# Reshaping an antibody against an XRE-family regulator

The starting design was an antibody Fv, with heavy (HC) and light (LC) variable domains, modelled against the helix-turn-helix domain of an XRE-family DNA-binding transcriptional regulator from Lactobacillales.

Target: MKNKVRGYRTMGGYNQKQLADILEITPQSLSAKENGRRSFNDFEKVLLLDLFKEIEPELTIDKLFFDQEVSKS

Starting design: VH: EVKLVESGEGLVKPGGSLKLSCAASGFTLKNSVMSWVRQTPEKRLDWVAYIIEPINSIYYADTVKGRFTISRDNARNTLYLQMSSLKSEDTAMYYCTRYAIIRYKLPIPVWGTGTTVTVSS VL: DIVMTQSQKFMSTSVGDRVSVTCKASQNVYKKVAWYQQKSGQSPKVVIYSASTRFSGVPDRFTGSGSGTDFTLTISNVQSEDLAEYFCHQNYDELITFGGGTKLEIK

This is the structural model for those sequences.
Amino acid sequence: MKNKVRGYRTMGGYNQKQLADILEITPQSLSAKENGRRSFNDFEKVLLLDLFKEIEPELTIDKLFFDQEVSKS
Amino acid sequence: EVKLVESGEGLVKPGGSLKLSCAASGFTLKNSVMSWVRQTPEKRLDWVAYIIEPINSIYYADTVKGRFTISRDNARNTLYLQMSSLKSEDTAMYYCTRYAIIRYKLPIPVWGTGTTVTVSS
Amino acid sequence: DIVMTQSQKFMSTSVGDRVSVTCKASQNVYKKVAWYQQKSGQSPKVVIYSASTRFSGVPDRFTGSGSGTDFTLTISNVQSEDLAEYFCHQNYDELITFGGGTKLEIK
């Protein structure tokens, strides 16, 4: 499953360690989630959406966590 | 000034139904993360359901899945819990709760006053 | 489900003492633990979140510590108004769970 978390993280100036600290997970776990090997849980999605709306106020959950085959709702 | 007030308390027989309401004031339910948590007579806290509007997600504890429905009416600023097929183990004080995003964390700083559901033969 | 265990059901202390309430998670929950205080006849109130962050308005005699699986709520200089039941809670997982509670009694 694909997501744009890495893209928005980079635009916001966060490295993986910084964002992992914000989410209270390891950098390895964040890497797996950014690459789509593990899913973000819904609490993490809420926090990321709130954080990245500082960059793009109209950001939607579907844009951030887009998946052509599966959508979370 | 943020407040949650539950209502709909009742004594019902097993297999019965009951609908709980939670009136919110001081904030808008729209775009909020809300839940129902219950406290058993033994004082155990059990999460029941939550609704996460910002990401269009609803979750239920396995023990209530298929029997309870969480919903809301944004115009009335009210959260609901429709309970059916009630069992004696559903006897509890039911709290409506609101999460907050504080420094990128999600504590539960707002709890309602609670409403009692008793399921007894 | 992630089980949160508070092995101490009751603790007795005196005003002015230091007391520690413990909570153990069945798996790594990182720092995604909160502590709630419930006084008799009242709703729970958050005291600590993110393992060690004091909620606004909570006296500084309340401190939280731990990460991973072992968490502690410490109350220094215990006051009579600290008579309450204390619950830990994890929100690492969407299936959030609470500890069984620890009732603090003041002599």
């Amino acid at each position: 499953m694909k997501n744009k978390v890495r893209g928005y993280r980079t635009m916001g100036g966060y490295n993986q360690k910084q964002l992992a600290d914000i989410l209270e997970i390891t950098p390895q776990s964040l890497s797996a989630k950014e690459n789509g090997r593990r899913s973000f849980n819904d609490f993490e999605k809420v926090l990321l959406l709130d954080l990245f709306k500082e960059i793009e106020p109209e950001l939607t959950i579907d844009k951030l966590f887009f998946d052509q085959e599966v959508s979370k709702s | 000034e943020v407040k949650l007030v539950e209502s709909g308390e009742g004594l019902v027989k097993p297999g019965g139904s009951l609908k709980l309401s939670c009136a919110a004031s001081g904030f808008t339910l729209k775009n909020s993360v809300m839940s129902w948590v219950r406290q058993t007579p033994e004082k155990r806290l059990d999460w029941v359901a939550y609704i996460i509007e910002p990401i269009n997600s609803i979750y239920y504890a396995d023990t209530v899945k298929g029997r309870f429905t969480i919903s809301r009416d944004n115009a009335r600023n009210t959260l609901y819990l429709q309970m059916s097929s009630l069992k004696s183990e559903d006897t509890a004080m039911y709290y409506c709760t609101r999460y907050a995003i504080i420094r990128y964390k999600l504590p539960i700083p707002v709890w309602g006053t609670g409403t009692t559901v008793t399921v007894s033969s | 489900d992630i089980v949160m265990t508070q092995s101490q059901k009751f603790m007795s202390t005196s005003v002015g003492d230091r007391v520690s309430v413990t909570c153990k998670a069945s798996q790594n929950v990182y720092k995604k633990v909160a502590w709630y205080q419930q006084k008799s006849g009242q709703s729970p109130k958050v005291v600590i979140y993110s393992a060690s962050t004091r909620f606004s308005g909570v006296p500084d005699r309340f401190t939280g510590s731990g990460s991973g699986t072992d968490f502690t709520l410490t109350i220094s200089n215990v006051q009579s108004e600290d008579l309450a039941e204390y619950f830990c809670h994890q929100n690492y997982d969407e299936l959030i769970t609470f500890g069984g509670g620890t009732k603090l009694e003041i002599k």

Numbering runs sequentially along each chain, and residues without an HC or LC label belong to the target. Both chains closed around Phe43, with HC Tyr50, HC Leu106 and LC Ile96 among its neighbors. CDR-H2 and CDR-L3 hydrogen-bonded to Asp42, while CDR-H3 and CDR-L1 reached the loop carrying Glu24.

All structures and effects described here were computed, with each design judged at its predicted interface rather than measured.

## HC p.Pro54Tyr, HC p.Ile101Thr and LC p.Val29Ile

HC Pro54 only grazed Leu49 and Ile61, HC Ile101 lay against Val46 and Asp50, and LC Val29 made no steady contact.

Predicted affinity increased, and this became the working design. HC Tyr54 packed on Val46 and Leu49, HC Thr101 kept only Asp50, and LC Ile29 stayed off the target. HC Tyr50 also gained a hydrogen bond to Asp42 as HC Tyr59 lost one. Better coverage of the hydrophobic helix face may have contributed.

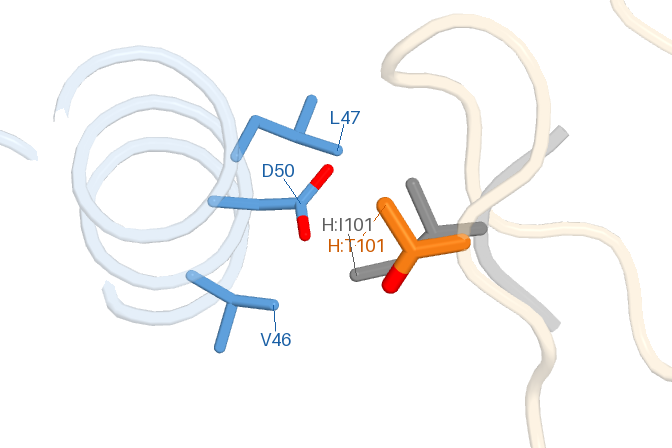
HC p.Ile101Thr near Val46, Leu47 and Asp50, with the old side chain gray, the new one orange and target residues blue. The close-ups each come from a single predicted structure, whose polar contacts are dashed; the description keeps to bonds found in a majority of the models.

## HC p.Ile52Asn, HC p.Tyr54Ile and LC p.Asp93Ala

HC Ile52 and HC Tyr54 both rested on Val46, the tyrosine also covering Leu49. LC Asp93 brushed Asn41 and Phe43.

This design was predicted to bind far worse, and no reliable complex emerged. A polar asparagine and a smaller neighbor plausibly left Val46 poorly covered.

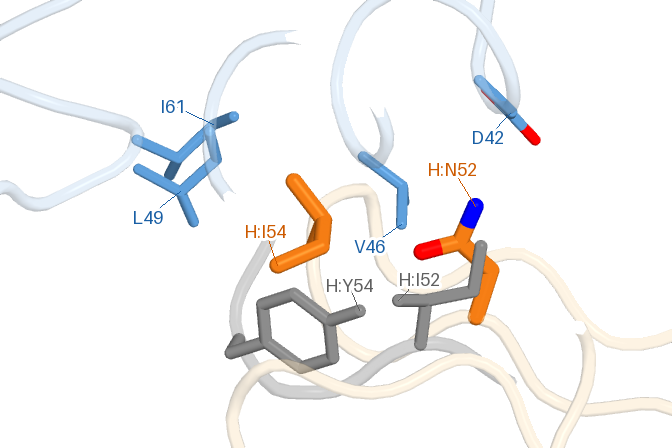
HC p.Tyr54Ile and HC p.Ile52Asn near Asp42, Val46, Leu49 and Ile61.

## LC p.Tyr30Phe and LC p.Ile96Gln

LC Tyr30 packed against Glu24 and Thr26, and LC Ile96 against Phe43.

Predicted affinity rose sharply, and both changes were carried forward. LC Phe30 settled on Glu24 and Ile25, while LC Gln96 kept the Phe43 contact. The LC Lys31 backbone gained a hydrogen bond to Glu24, and LC Glu94 reached Phe43. Dropping the hydroxyl may have let CDR-L1 seat better, though neither change was tested alone.

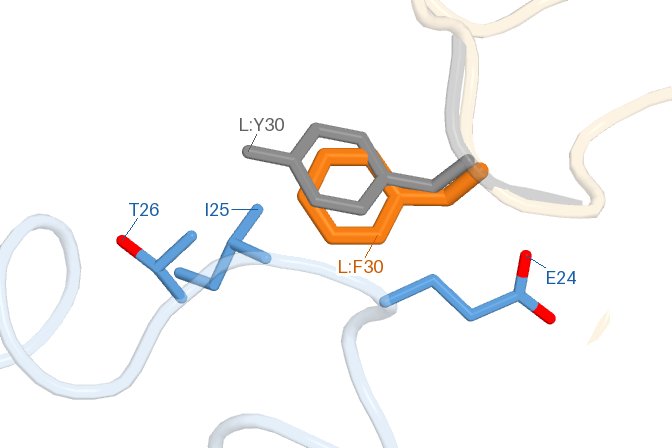
LC p.Tyr30Phe beside Glu24, Ile25 and Thr26.

## HC p.Lys105Ile, LC p.Phe30Tyr and LC p.Glu94Tyr

HC Lys105 formed a salt bridge with Glu24, and LC Phe30 lay on Glu24 and Ile25. LC Glu94 packed along Asn41, Asp42 and Phe43, hydrogen-bonding to the Asp42 backbone despite their like charges.

The result was expected to be a much weaker binder. HC Ile105 merely skimmed Leu47, LC Tyr30 retained only Glu24, and LC Tyr94 hardly met Phe43. Losing polar anchors on both patches probably hurt.

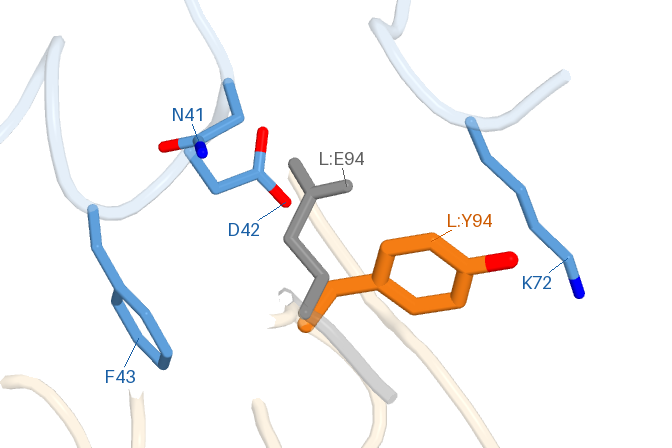
LC p.Glu94Tyr near Asn41, Asp42 and Phe43.

## HC p.Ile55Ser, LC p.Lys32Arg and LC p.Glu94Tyr

HC Ile55 touched Asp42, Val46 and Ile61. LC Lys32 packed on Glu24 and hydrogen-bonded to the Leu23 backbone, while LC Glu94 held the Asp42 backbone.

Predicted affinity fell steeply, with no dependable placement of the antibody. Serine offers little hydrophobic surface, and the bulkier replacements may have disturbed the backbone hydrogen bonds.

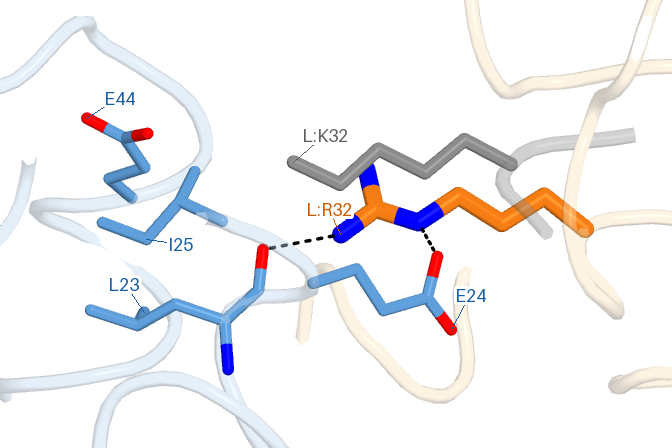
LC p.Lys32Arg near Leu23, Glu24, Ile25 and Glu44.

## HC p.Asn56Leu, HC p.Lys105Thr and LC p.Glu94Arg

HC Asn56 sat at the fringe near Ile61 and Asp62. HC Lys105 paired with Glu24, and LC Glu94 lay beside Asp42.

The design was predicted to bind much worse, and its docking was uncertain. Arginine looks attractive next to Asp42, but it cannot accept a backbone hydrogen bond as glutamate can. Threonine also could not preserve the salt bridge, so either loss might have mattered.

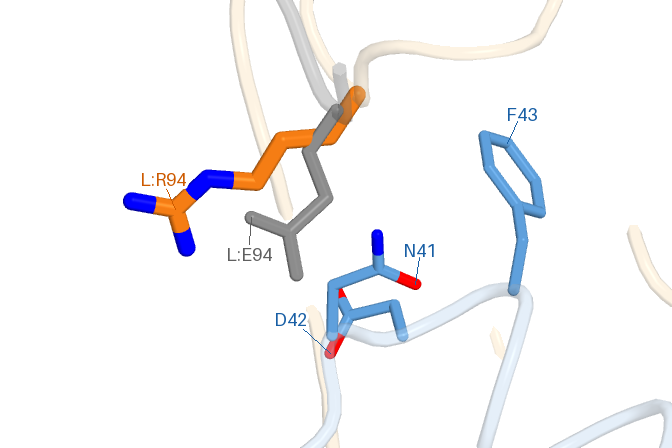
LC p.Glu94Arg near Asn41, Asp42 and Phe43.

## HC p.Tyr54Val, HC p.Leu106Phe and LC p.Asn91Leu

HC Tyr54 covered Val46 and Leu49, HC Leu106 met Phe43 and Leu47, and LC Asn91 lightly touched Phe43.

Predicted affinity decreased. HC Val54 reached only Leu49, HC Phe106 traded Leu47 for Val46, and LC Leu91 packed on Phe43. Elsewhere, HC Val33 lost Val46 and HC Thr101 lost Asp50. Extra hydrophobic bulk around Phe43 apparently did not offset the packing lost nearby.

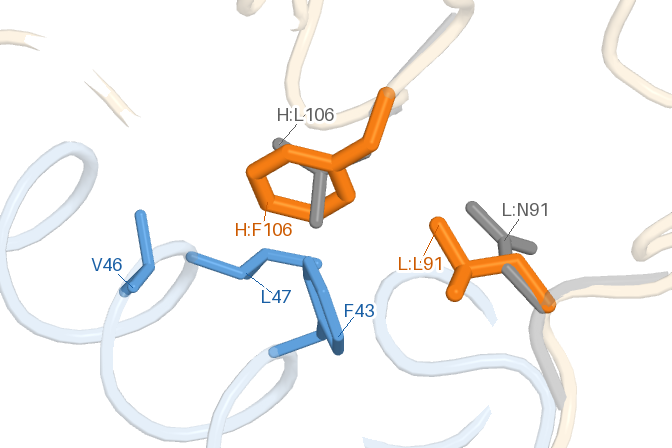
HC p.Leu106Phe and LC p.Asn91Leu around Phe43, Val46 and Leu47.

## HC p.Tyr50Lys, HC p.Tyr104His and LC p.Ser50Arg

HC Tyr50 hydrogen-bonded to Asp42 and packed on it and Phe43. HC Tyr104 lay across Ile22 and Leu51, hydrogen-bonding to Glu54. LC Ser50 just reached Glu24.

A far weaker binder was predicted, without a trustworthy pose. Adding positive charge near acidic residues was not enough, perhaps because lysine could not replace the ring against Phe43.

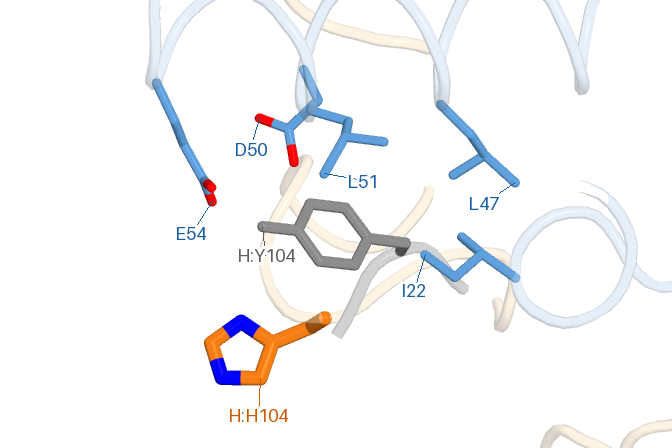
HC p.Tyr104His, laid onto the earlier design's pose, near Ile22, Leu51 and Glu54.

## HC p.Tyr50Pro and HC p.Tyr104Trp

HC Tyr50 spanned Asp42 and Phe43, while HC Tyr104 contacted Ile22, Leu51 and Glu54.

Predicted affinity dropped heavily, and no convincing complex formed. Proline removes both ring and hydroxyl and may distort the strand, although crowding by tryptophan cannot be excluded.

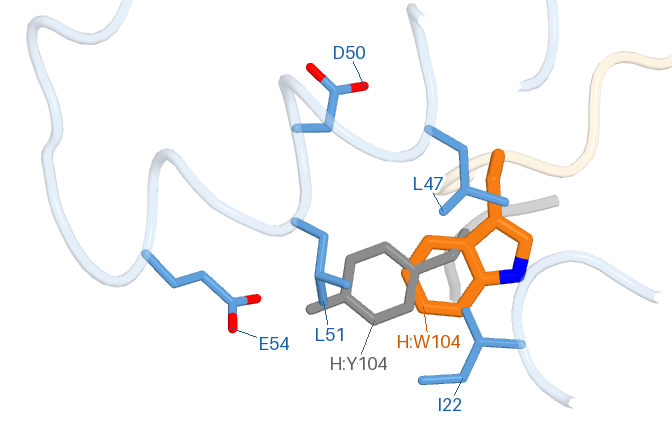
HC p.Tyr104Trp near Ile22, Leu51 and Glu54.

## HC p.Ile55Leu, HC p.Leu106Ile and LC p.Phe30Glu

HC Ile55 rested on Asp42, Val46 and Ile61, HC Leu106 on Phe43 and Leu47, and LC Phe30 on Glu24 and Ile25.

This combination was expected to bind far worse. HC Leu55 swapped Val46 for Lys45, and HC Ile106 added Val46. LC Glu30 made only glancing contact with the loop, and the LC Lys31 hydrogen bond disappeared. An acid beside Glu24, replacing a ring on Ile25, was a likely liability.

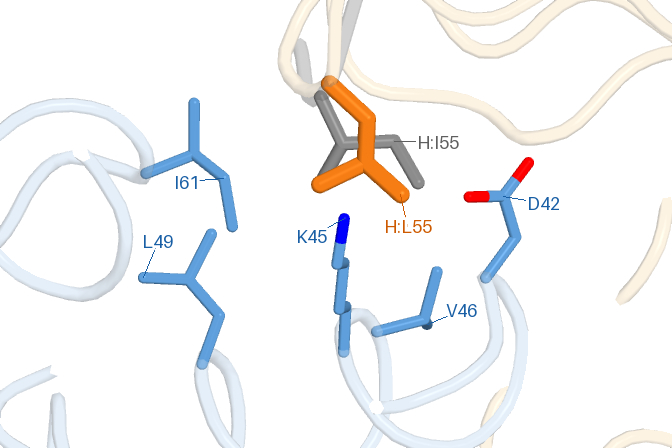
HC p.Ile55Leu near Asp42, Lys45, Val46 and Ile61.

## HC p.Tyr104Asp, HC p.Leu106Ile and LC p.Tyr92Ala

HC Tyr104 engaged Ile22, Leu51 and Glu54, and HC Leu106 touched Phe43 and Leu47. LC Tyr92 hydrogen-bonded to Asn41 through its backbone.

Predicted affinity was essentially unchanged, so the working design stayed. HC Asp104 kept only Ile22, HC Ile106 again added Val46, and LC Ala92 preserved the backbone bond. LC Lys32 gained a hydrogen bond to the Glu24 backbone. Both tyrosines therefore seemed replaceable here, which points toward HC Tyr50 in the earlier paired losses.

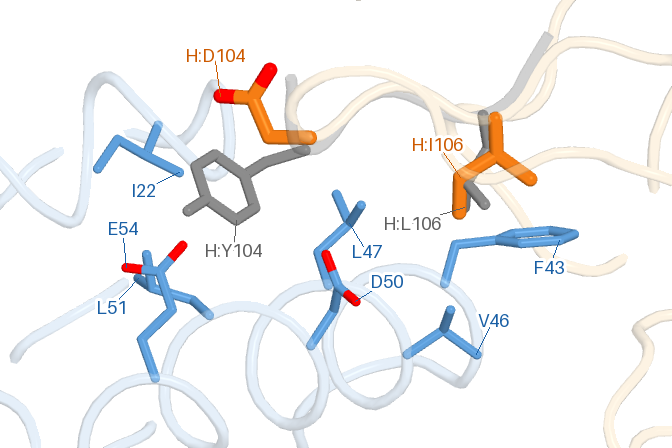
HC p.Tyr104Asp and HC p.Leu106Ile near Ile22, Phe43, Val46, Leu47 and Leu51.

## HC p.Leu29Ile and LC p.Thr53Asn

Neither HC Leu29 nor LC Thr53 touched the target consistently.

The design was predicted to bind about as well as before and was not kept. Both replacements stayed clear of the target, consistent with little effect, though HC Leu106 picked up Val46.

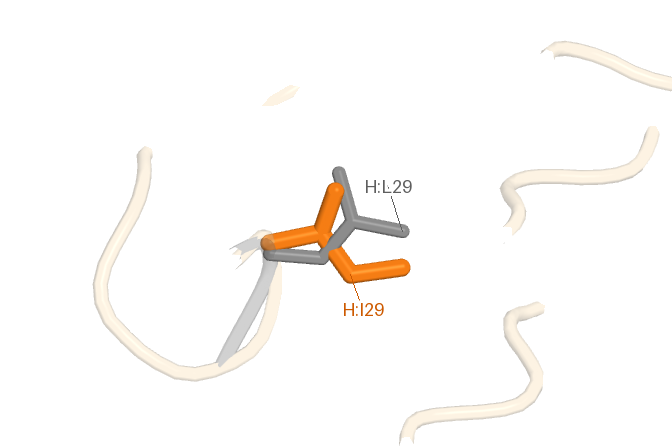
HC p.Leu29Ile, with no target residue close enough to draw.

## HC p.Tyr50Asp, HC p.Tyr54Ile and HC p.Asn56Trp

HC Tyr50 contacted Asp42 and Phe43, HC Tyr54 covered Val46 and Leu49, and HC Asn56 grazed Ile61 and Asp62.

Predicted affinity decreased greatly, leaving the pose unresolved. CDR-H2 lost both contacting tyrosines, and the new aspartate probably repelled Asp42.

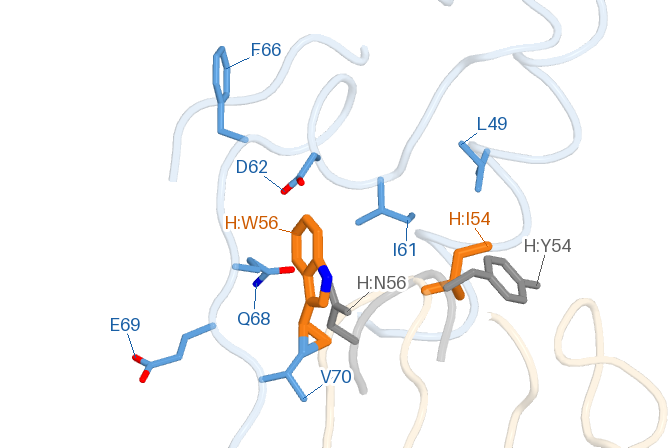
HC p.Asn56Trp and HC p.Tyr54Ile near Leu49, Ile61, Asp62 and Phe66.

## HC p.Arg103Asp, HC p.Pro107Phe and HC p.Ile108Met

None of these CDR-H3 residues had a steady target contact.

The result was expected to be a stronger binder and became the working design. The replacements made no steady contacts either, while HC Thr101 lost Asp50, HC Leu106 lost Leu47 and LC Glu94 lost Phe43. The contacts did not explain the gain, though altered loop shape is one possibility.

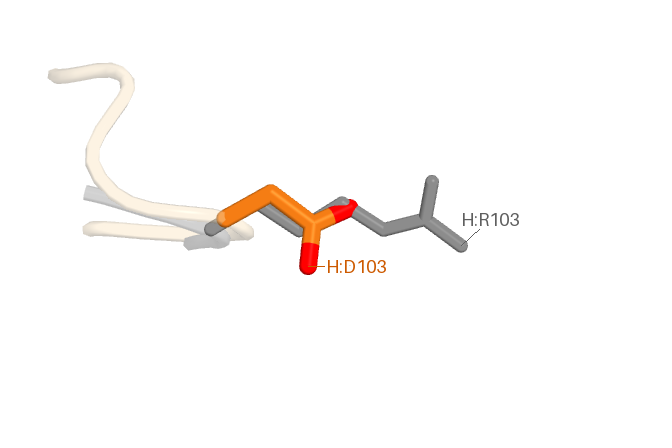
HC p.Arg103Asp, with no target residue near enough to show.

## HC p.Leu29Ile, LC p.Thr53Asn and LC p.Leu95Ser

HC Leu29, LC Thr53 and LC Leu95 all lacked lasting contact with the target.

Predicted affinity held about level, and the working design was retained. The new side chains likewise stayed out of the interface.

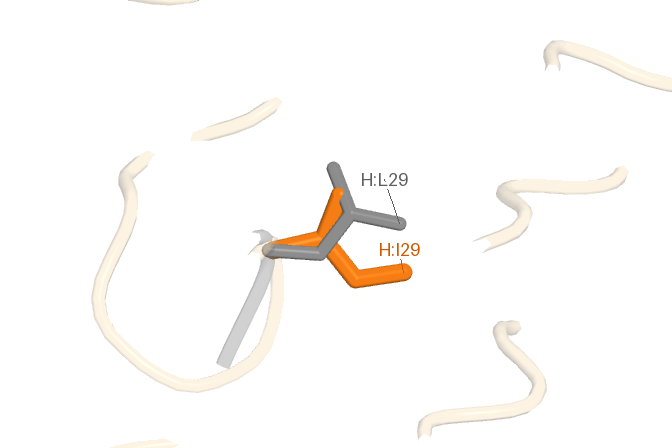
HC p.Leu29Ile, without any target residue in drawing range.

## The final design

The best design combined HC p.Pro54Tyr, p.Ile101Thr, p.Arg103Asp, p.Pro107Phe and p.Ile108Met with LC p.Val29Ile, p.Tyr30Phe and p.Ile96Gln. It was predicted to bind far better than the start, with a confidently modelled interface.

Final design: VH: EVKLVESGEGLVKPGGSLKLSCAASGFTLKNSVMSWVRQTPEKRLDWVAYIIEYINSIYYADTVKGRFTISRDNARNTLYLQMSSLKSEDTAMYYCTRYATIDYKLFMPVWGTGTTVTVSS VL: DIVMTQSQKFMSTSVGDRVSVTCKASQNIFKKVAWYQQKSGQSPKVVIYSASTRFSGVPDRFTGSGSGTDFTLTISNVQSEDLAEYFCHQNYDELQTFGGGTKLEIK

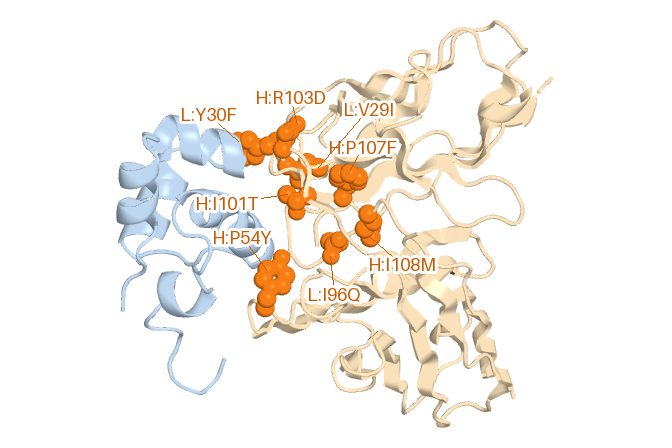
The whole final complex, with the target pale blue, the binder pale orange and side chains that differ from the start as orange spheres.

## What this target wants

Because changes came in groups, these preferences are inferences. Around Asp42 and Phe43, the predictions favor HC Tyr50, offering a ring and a hydrogen bond, and LC Glu94, which grips the backbone despite its charge. Phe43 also accepts leucine or isoleucine at HC 106 and polar amides at LC 91 and 96.

Along Val46, Leu49 and Ile61, they favor hydrophobic cover from HC Ile52, Tyr54 and Ile55. At the Glu24 loop, they favor LC Phe30 alongside HC Lys105 and LC Lys32. The side chains at HC 104 and LC 92 appear more negotiable.

The predictions argue against shrinking the CDR-H2 hydrophobic residues, removing the Glu24 salt bridge, placing acids at HC 50 or LC 30, and swapping in positive charge at the cost of an existing ring or hydrogen bond.